# A nanobody against a Rhodospirillales phosphatase domain

## The starting design

The starting design is a nanobody (VHH) modelled against a surface of helices and loops on a tyrosine-specific protein phosphatase domain-containing protein from Rhodospirillales. All structures and changes in binding described here are computed predictions, not laboratory measurements.

Target sequence: MNESRPSALLHGSKNFRAVLPYQAADGRHLRSNILFRSGELSRLTETDLHVITQLNIKLICDLRTGREQSEFVSRWPEIANTKRLDLPNRDESDAGPHKIFELMKRHPGETGGLLAMDMLYRRKPKAFAKSLQMLFAALLQGDALPLLVHCHAGKDRTGFVVAMLLAAAGISRDDIIDDYIMSAHYFQAEHEAQNLAAWAKRSFGHEMHTDSTRPMVDTKRDYLEASLQEIDRGWGGVQAYLREAVGLTEADQTALQALLLL

Starting nanobody: QVQLVESGGGLVQAGGSLRLSCAASGFDIKINIAHWYRQAPGKEREWVAAIILGSGDGHYADSVKGRFTISRDNAKNTVYLQMNSLKPEDTAVYYCNVRALTEEGLIKKYWGQGTQVTVSS

Predicted structure:
């Protein structure tokens, strides 16, 4: 098999891709080229801007913090008529970098990285409930598709939000996880582990071994499963979570599915 | 017509090893992810492992981590599951499943017929 990495759609953004046209429970399929996901967009090339113009993206949902947005200012085609929705989130319990570093100090090496990721993913359902409500409202107002959802790496925050979009469309849990783990295909994980270690030393003066940072840049099925298990435990399932925590009514969900599915 | 054929199952003593194969034919499709599932008698089917064909990255259920290895041979259009340190609780029918992009641009799921694995104590 001459299986290689898929052709890069963009050169200046990591993890940029179209969400594939998975089949929903009712037999319809997600429309092709309607949902996109990505890492940050500060390094887009001129060729990338031409590609993005042809995608005709109507709404960008940026999940990054204000600091990330200031440090990594997105490039975008000047002629594109694209709306922007900024949804930087604050977890009520705020699991900020201090809790991550403390956890990793207590559990050096790979174990600490894995525990940090488990903690971060279990907090996402509560942390993103309001952001999801705002995103669904924007989609239902119209002229919001195709949609691009992105964060810094396009893996964690984007992965959870895209998972909830697919769940709202009626896509199965197995297919949701398949879409999430495709991020492993679009990264050079060893380089990302080194970059994270360098950032931690520069920003906080902490020496972090790549054994500790490697789990944090990996894409593992267990990471998204931790969010889904938290949803199961807290609400009894993803549809209840969408209804109760996110506020997506049955009528809203039906309307959203008419926009997303064929 | 896409067909998936599992092979390599059988009876093995606890602690032993087996290698399952899943050969795909019907070459009008592009496979991007392959899975192994298993179903023990009286139980619901459970996910075991997945491989992303482009990167070769493998993912595993907790119950099999460290004992099972998923791999592929692109030239033979075949996915493998190497099962080591087998336990009686690994006894099940093992199913290959692939996600493939059709010529129409849709994702379809294809299942094999299954291969029986029996681990005696």
């Amino acid at each position: 098999m001459n299986e290689s990495r898929p052709s890069a759609l963009l050169h200046g953004s990591k993890n940029f891709r179209a969400v594939l046209p998975y089949q929903a429970a009712d037999g319809r399929h997600l429309r092709s080229n309607i949902l996109f996901r990505s890492g940050e967009l500060s390094r887009l090339t001129e060729t990338d801007l031409h590609v993005i113009t042809q995608l005709n993206i109507k709404l960008i949902c940026d999940l990054r913090t204000g600091r990330e947005q200031s440090e990594f200012v997105s490039r975008w085609p000047e002629i594109a008529n694209t709306k922007r929705l900024d949804l930087p989130n604050r977890d009520e319990s705020d699991a900020g970098p201090h809790k991550i570093f403390e956890l990793m100090k207590r559990h050096p090496g790979e174990t600490g990285g894995l525990l940090a990721m488990d903690m971060l993913y279990r907090r996402k359902p509560k942390a993103f409930a309001k952001s999801l409500q705002m995103l669904f409202a924007a989609l239902l107002q119209g002229d919001a598709l195709p949609l691009l959802v992105h964060c810094h790496a396009g893996k964690d925050r984007t992965g959870f939000v895209v998972a909830m979009l697919l769940a709202a469309a009626g896509i199965s849990r197995d297919d949701i996880i398949d879409d999430y783990i495709m991020s492993a295909h679009y990264f050079q994980a060893e380089h990302e582990a080194q970059n994270l270690a360098a950032w931690a030393k520069r920003s906080f003066g902490h020496e972090m071994h790549t054994d500790s940072t490697r789990p944090m840049v990996d894409t593992k099925r267990d990471y998204l499963e931790a969010s889904l298990q938290e949803i199961d435990r807290g609400w009894g399932g993803v549809q209840a979570y969408l209804r109760e925590a996110v506020g997506l009514t049955e009528a809203d969900q039906t309307a959203l599915q008419a926009l997303l599915l064929l | 017509q896409v067909q998936l054929v599992e092979s390599g199952g059988g009876l093995v003593q606890a602690g032993g090893s087996l290698r399952l194969s899943c050969a795909a034919s019907g070459f009008d499709i592009k496979i991007n992810i392959a899975h192994w599932y298993r179903q023990a008698p009286g139980k619901e089917r459970e996910w075991v492992a997945a491989i992303i064909l482009g990167s070769g990255d493998g993912h595993y259920a907790d119950s099999v981590k460290g004992r099972f290895t998923i791999s592929r041979d692109n030239a033979k259009n075949t996915v493998y599951l190497q099962m080591n340190s087998l336990k009686p609780e690994d006894t099940a029918v093992y199913y290959c499943n692939v996600r493939a992009l059709t010529e129409e641009g849709l994702i379809k799921k294809y299942w094999g017929q299954g291969t029986q694995v029996t681990v005696s104590s």

Residues are numbered sequentially along each chain, not by an antibody scheme. The nanobody sits across an acidic helix of the target. Its Arg99 and Lys109, both in CDR3, form salt bridges with target Asp175, and Arg99 also pairs with Asp178. Binder His35 and Tyr37 hydrogen-bond to target Asp178 and Asp174, respectively. On one flank, Ile52 of CDR2 lies against target Ile181, Met182 and His185. On the other, Leu106 of CDR3 meets target His29, while binder Ile107 covers the target loop of Leu20, Pro21 and Tyr22.

Each trial modifies the best design so far, called the reference, and is compared with it.

## The acidic helix and its flanks

Trial 1 makes the substitution Arg99→Tyr, and predicted affinity falls sharply. The arginine bridges target Asp175 and Asp178, whereas the variant has no reliably modelled position on the target. A neutral aromatic ring cannot form those salt bridges, which probably explains the loss.

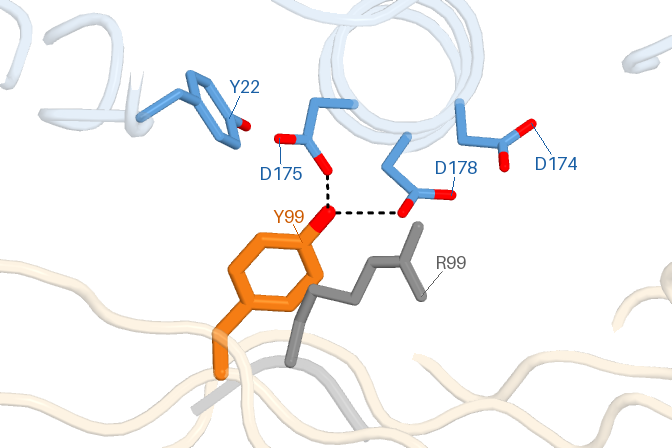
Arg99→Tyr near target Tyr22, Asp174, Asp175 and Asp178, with the old side chain gray, the new one orange and target residues blue. These views use one predicted model apiece and draw its polar contacts as dashes; the text goes by what most predictions agree on, which may be fewer bonds.

With Ile31→Leu/Ser55→Asn/Ile107→Tyr in trial 2, predicted affinity falls. In the reference, binder Ile31 has no consistent partner, Ser55 makes a backbone hydrogen bond to target His185, and Ile107 rests on the target's Leu20–Tyr22 loop. Either contact may be disturbed, but the variant's placement is too uncertain to tell.

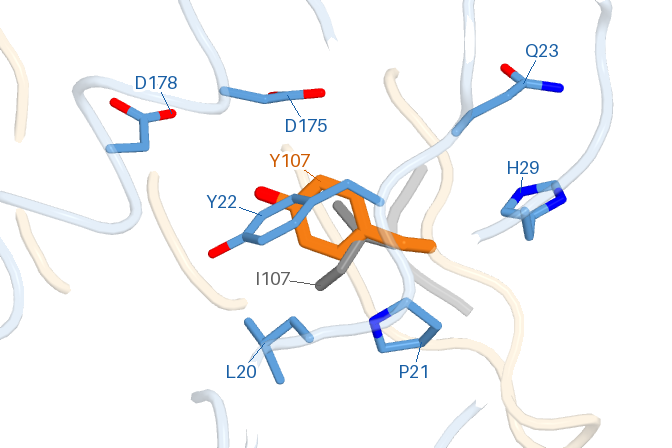
Ile107→Tyr beside target Leu20, Pro21, Tyr22 and their neighbours.

Trial 3, Ser55→Leu/Ile107→Arg, brings a large fall in predicted affinity, and no dependable complex emerges. A charged arginine plausibly suits the largely nonpolar target loop less well than isoleucine, although the new leucine near target His185 may share responsibility.

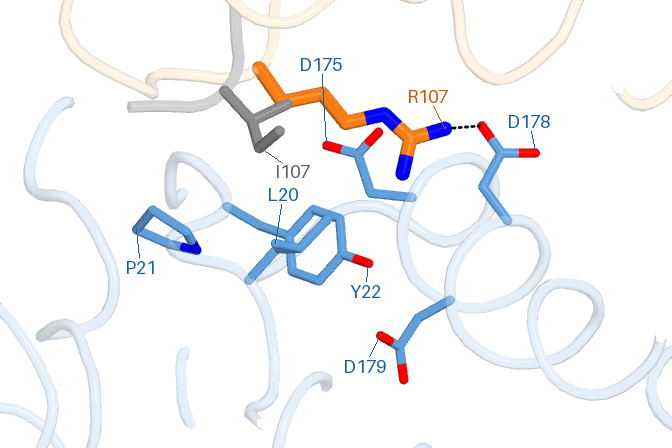
Ile107→Arg with the target's Leu20–Tyr22 loop, Asp175, Asp178 and Asp179.

Lys30→Glu, in trial 4, leaves predicted affinity essentially unchanged. Neither side chain at this CDR1 position engages the target consistently, which may explain why charge reversal is tolerated. The nanobody shifts, its Ile52 leaving target His185 and its Lys109 losing a hydrogen bond to target Ser172. The substitution is not retained.

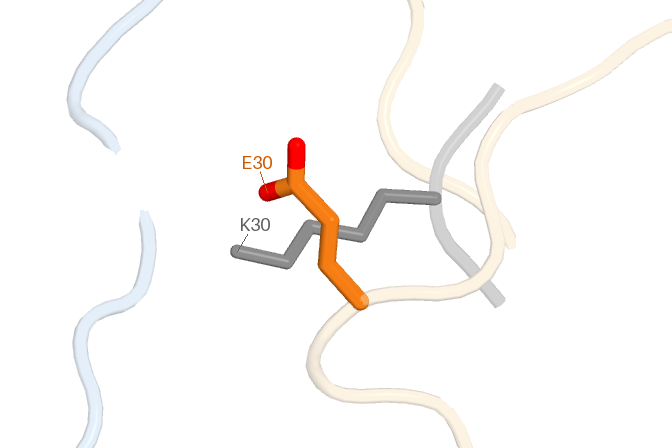
Lys30→Glu, with the old binder laid onto the new pose and no target residue close enough to draw.

Trial 5 combines Gly54→His/Arg99→Lys/Gly105→His, and predicted affinity falls steeply. In the reference, binder Gly54 grazes target His185 and the target's N-terminal segment, while Gly105 grazes target Pro21 and Ser32. Histidines could crowd these spots or restrict the loops, and lysine keeps the charge of arginine but changes its reach. Without a trustworthy pose the cause is unresolved, and the starting design remains the reference.

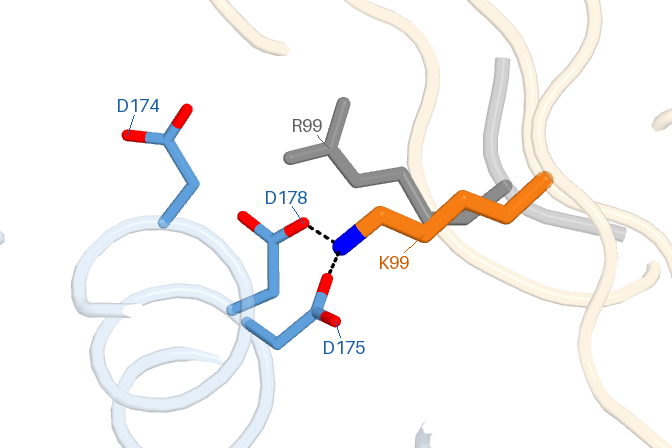
Arg99→Lys facing target Asp174, Asp175 and Asp178.

## The target loop around Pro21

In trial 6, Asn32→Ile/Glu103→Ser/Leu106→Phe, predicted affinity rises. Binder Ile32 reaches target Met182, where asparagine had no lasting contact, and Phe106 touches target Pro21 as well as His29. Position 103 stays free of steady contacts. Binder Ile107 gains a backbone-to-backbone hydrogen bond with target Pro21, although Ile52 loses target His185 and binder Lys65 approaches the like-charged target Lys220. Added nonpolar packing is a likely cause, but no single substitution can be credited. All three enter the reference.

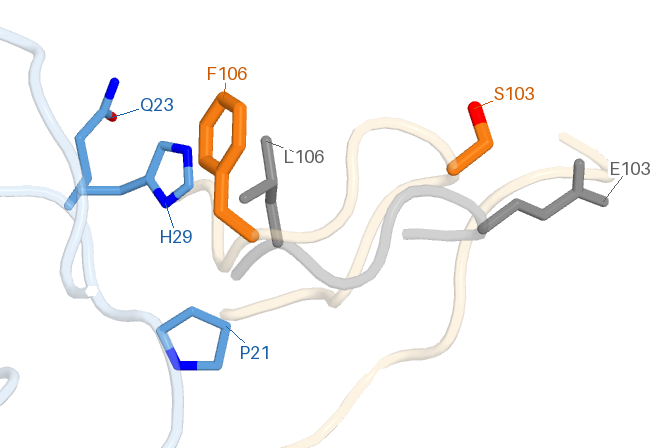
Leu106→Phe/Glu103→Ser with target Pro21, Gln23 and His29.

Trial 7 introduces Ile107→Met alone, and predicted affinity rises again. Methionine preserves both the packing against target Leu20, Pro21 and Tyr22 and the backbone hydrogen bond, while binder Leu101 now meets Pro21 too. The flexible, unbranched side chain may let CDR3 settle more closely on the loop. Met107 is carried forward.

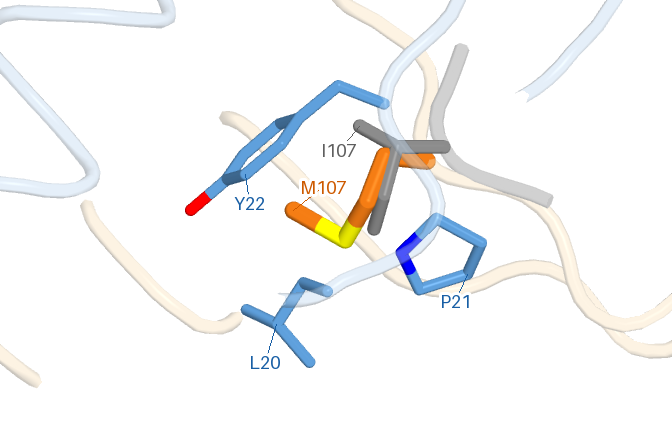
Ile107→Met against target Leu20, Pro21 and Tyr22.

After Ile52→Ser/Met107→Phe/Lys109→Thr in trial 8, predicted affinity falls far below the reference. The nanobody is modelled in a different place, with its Ser52 at target Leu140 and Gln141, its Phe107 on target Ala137 and Gly247, and its Thr109 unengaged. Removing the packing on target Ile181 and Met182 together with the salt bridge to Asp175 probably undermines the original arrangement, and the rigid phenylalanine may contribute.

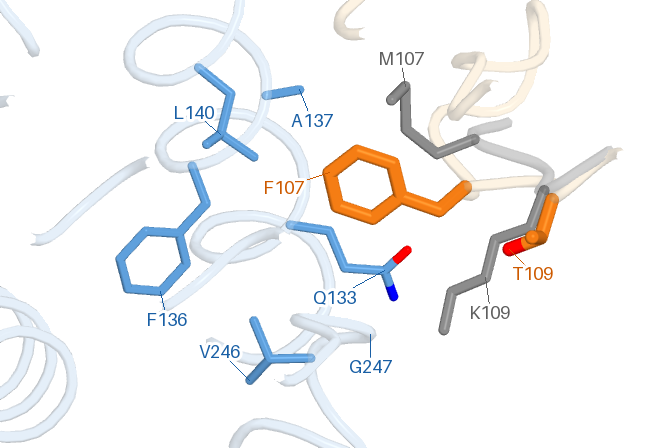
Met107→Phe/Lys109→Thr near target Ala137, Leu140 and Gly247, with the old binder laid onto the new pose.

## The target surface from Asp174 to His185

Trial 9 tests Ser55→Thr/Asp57→Met/Leu101→Phe, and predicted affinity falls heavily. In the reference, binder Ser55 hydrogen-bonds to target His185, Asp57 lies against target Ala184, and Leu101 against target Pro21. Every replacement is larger, so crowding is possible, but the variant cannot be placed well enough to show it.

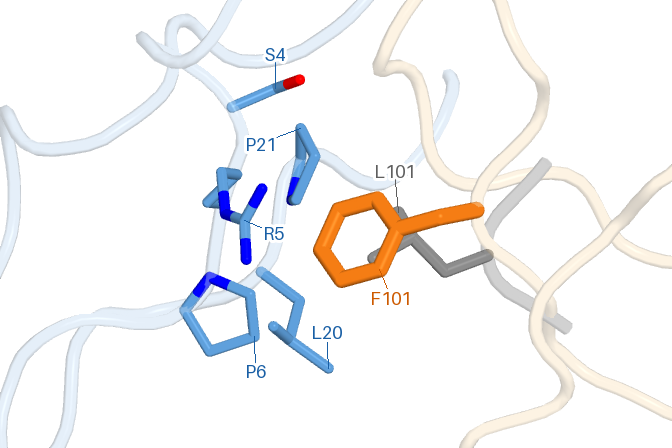
Leu101→Phe among target Ser4, Arg5, Pro6, Leu20 and Pro21.

His35→Gly/Ile52→Trp/Arg99→Asn, in trial 10, also produces a large fall in predicted affinity. The substitutions remove the side chains that hold target Asp178 by a hydrogen bond and a salt bridge, and put a bulky indole where isoleucine fitted against target Ile181 and Met182. Any of these could explain why no convincing binding mode is found.

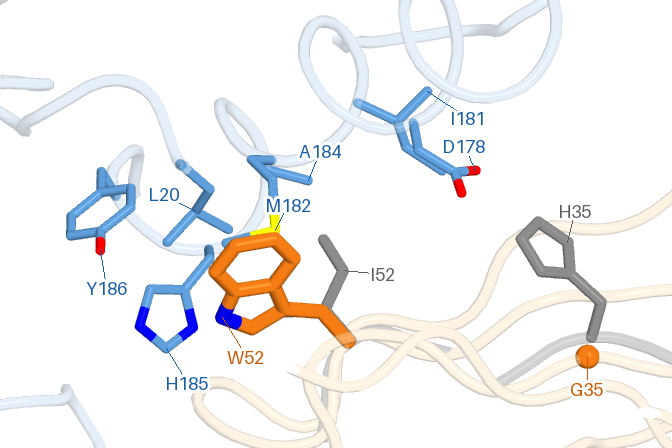
Ile52→Trp/His35→Gly near target Asp178, Ile181, Met182 and His185, with the variant laid onto the earlier design's pose.

Trial 11 pairs Gly58→Thr/Arg99→Lys, and predicted affinity rises. Lys99 keeps the salt bridges to target Asp175 and Asp178, adds one to Asp174, and hydrogen-bonds to that residue's backbone. Binder Lys109 also gains a salt bridge to Asp174, and binder Ile33 moves from target Met182 to Ile181. Fuller pairing with the acidic cluster is the likely benefit, although Thr58, which has no stable target contact, could act through the shape of CDR2. The result suggests that the loss in trial 5 involved the histidines rather than lysine alone. Both substitutions join the reference.

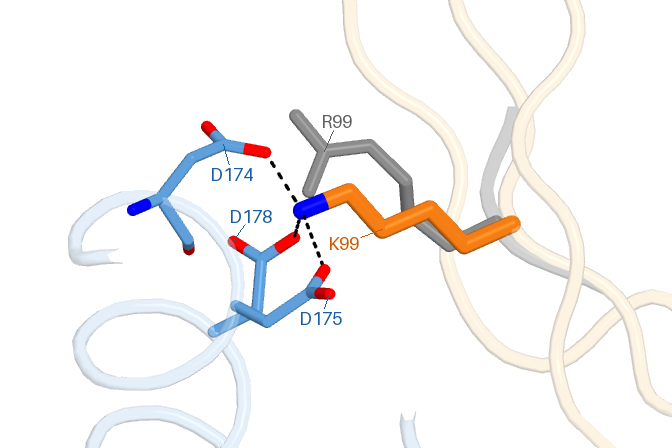
Arg99→Lys among target Asp174, Asp175 and Asp178.

## The CDR3 contacts and target Asp178

With Ser55→Gly/Leu101→Arg/Gly105→Arg in trial 12, predicted affinity falls sharply. Binder position 55 now lacks a steady partner as either serine or glycine. Arg101 lies on target Leu20 as well as Pro21, and Arg105 only brushes the target. The nanobody shifts, gaining backbone hydrogen bonds to target Ser32 and His29, but target Pro21 loses both its packing with Phe106 and its hydrogen bond with Met107. The new contacts apparently do not compensate for this looser hold on the loop.

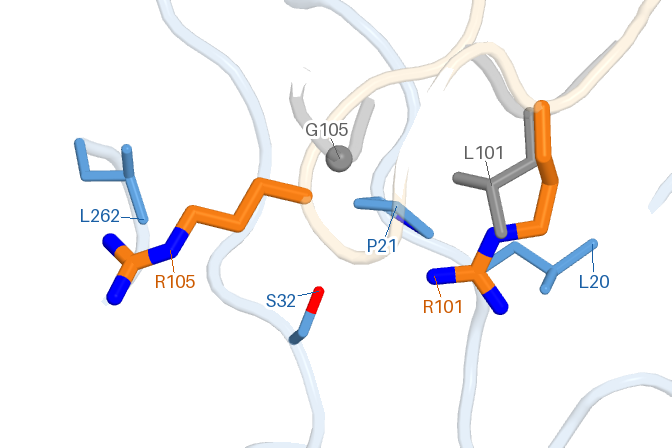
Leu101→Arg/Gly105→Arg with target Leu20, Pro21, Ser32 and Leu262.

Trial 13 applies Met107→Gly/Lys109→Leu, and the fall in predicted affinity is again large. Glycine has no side chain to cover the target loop, and leucine cannot reproduce the lysine's bonds to target Ser172, Asp174 and Asp175. Stripping both anchors probably explains why the complex is poorly defined.

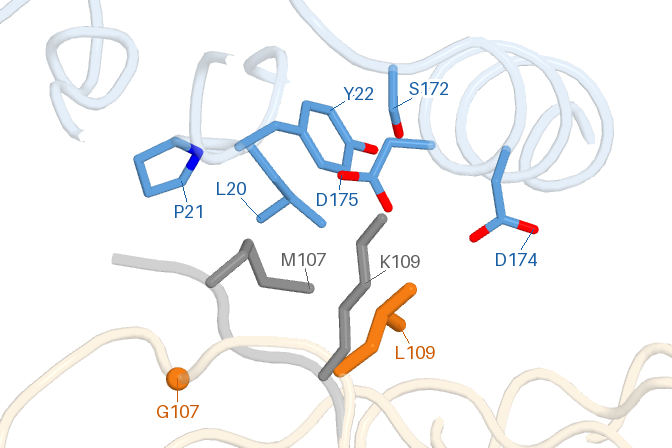
Met107→Gly/Lys109→Leu near the target's Leu20–Tyr22 loop, Ser172, Asp174 and Asp175, with the variant laid onto the earlier design's pose.

The single substitution His35→Tyr, in trial 14, makes predicted affinity fall steeply and leaves no credible pose. Histidine hydrogen-bonds to target Asp178. Tyrosine can also donate a hydrogen bond, but is presumably too long to do so in the same space.

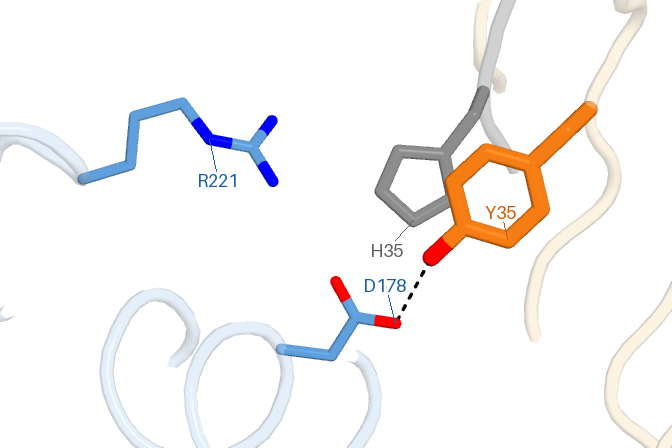
His35→Tyr beside target Asp178 and Arg221.

Trial 15 introduces His35→Asp/Ile52→Leu/Phe106→Val, and predicted affinity falls by a wide margin. Binder Asp35 replaces the hydrogen bond with a negative charge beside target Asp178. Leu52 trades target Ile181 for His185, and Val106 keeps target His29 but loses Pro21. Binder Ile33 and His59 also leave Ile181, and Lys99 loses its hydrogen bond to the target's Asp174 backbone. Repulsion and lost packing probably both contribute.

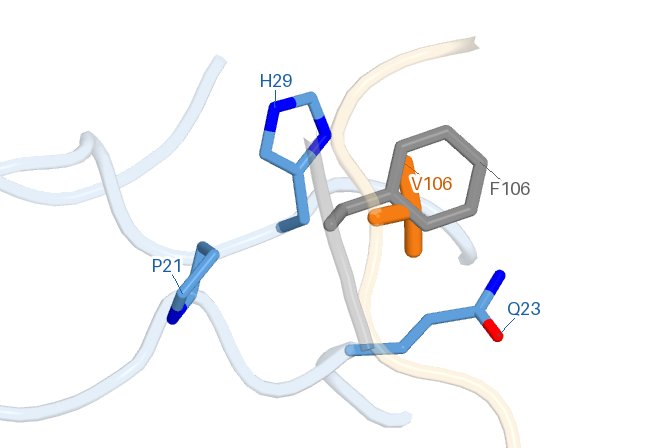
Phe106→Val with target Pro21, Gln23 and His29.

In trial 16, Leu101→Phe/Phe106→Leu, predicted affinity falls. Phe101 adds a contact with target Leu20, but binder Ile32 loses its own contact there, and Leu106 reaches only target His29. Met107 exchanges its backbone hydrogen bond to target Pro21 for one to His29. The same exchange accompanied the fall in trial 12, suggesting that CDR3 sits better when aligned on Pro21.

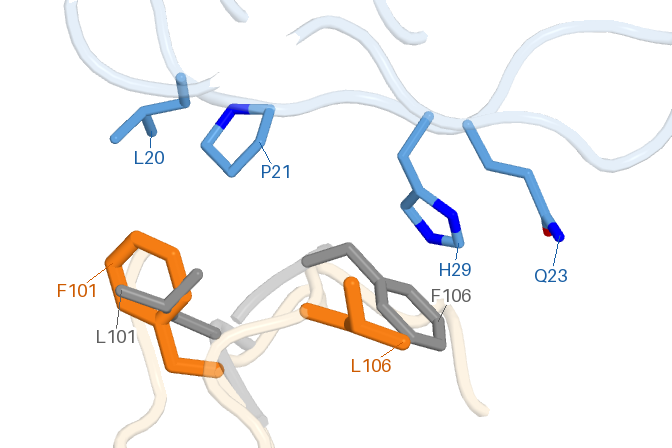
Phe106→Leu/Leu101→Phe with target Leu20, Pro21, Gln23 and His29.

## The interface as a whole

The best design is that of trial 11, which carries Asn32→Ile/Gly58→Thr/Arg99→Lys/Glu103→Ser/Leu106→Phe/Ile107→Met. Its predicted affinity is far above that of the starting design, and its interface is modelled with confidence.

Final nanobody: QVQLVESGGGLVQAGGSLRLSCAASGFDIKIIIAHWYRQAPGKEREWVAAIILGSGDTHYADSVKGRFTISRDNAKNTVYLQMNSLKPEDTAVYYCNVKALTSEGFMKKYWGQGTQVTVSS

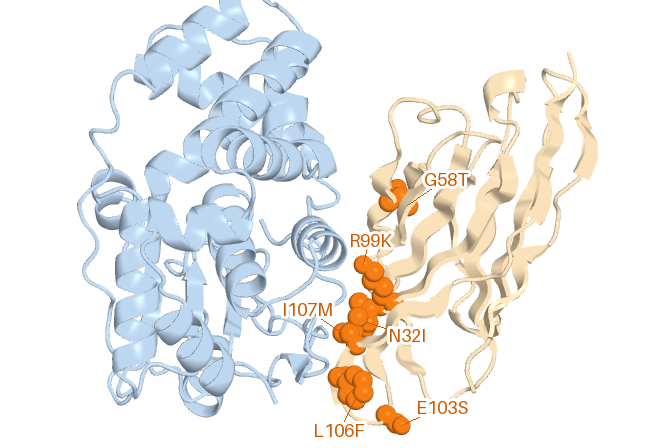
The whole final complex, with the target pale blue, the binder pale orange and side chains that differ from the start as orange spheres.

The predictions favor a binder with a positive centre and nonpolar flanks. Lysines at binder positions 99 and 109, together with His35, complement target Asp174, Asp175 and Asp178. On one side, Leu101, an aromatic Phe106 and a flexible Met107 cover the target's Leu20–Tyr22 loop and His29, supported by a backbone hydrogen bond to Pro21. On the other, isoleucines at binder positions 32, 33 and 52 cover target Ile181 and Met182.

Single substitutions support methionine over isoleucine at 107 and argue against tyrosine at 35 or 99. The combined trials, less decisively, argue against acidic side chains beside target Asp178, loss of charge at 109, arginines against the nonpolar loop, bulky replacements for Gly105, and changes that draw CDR3 away from target Pro21.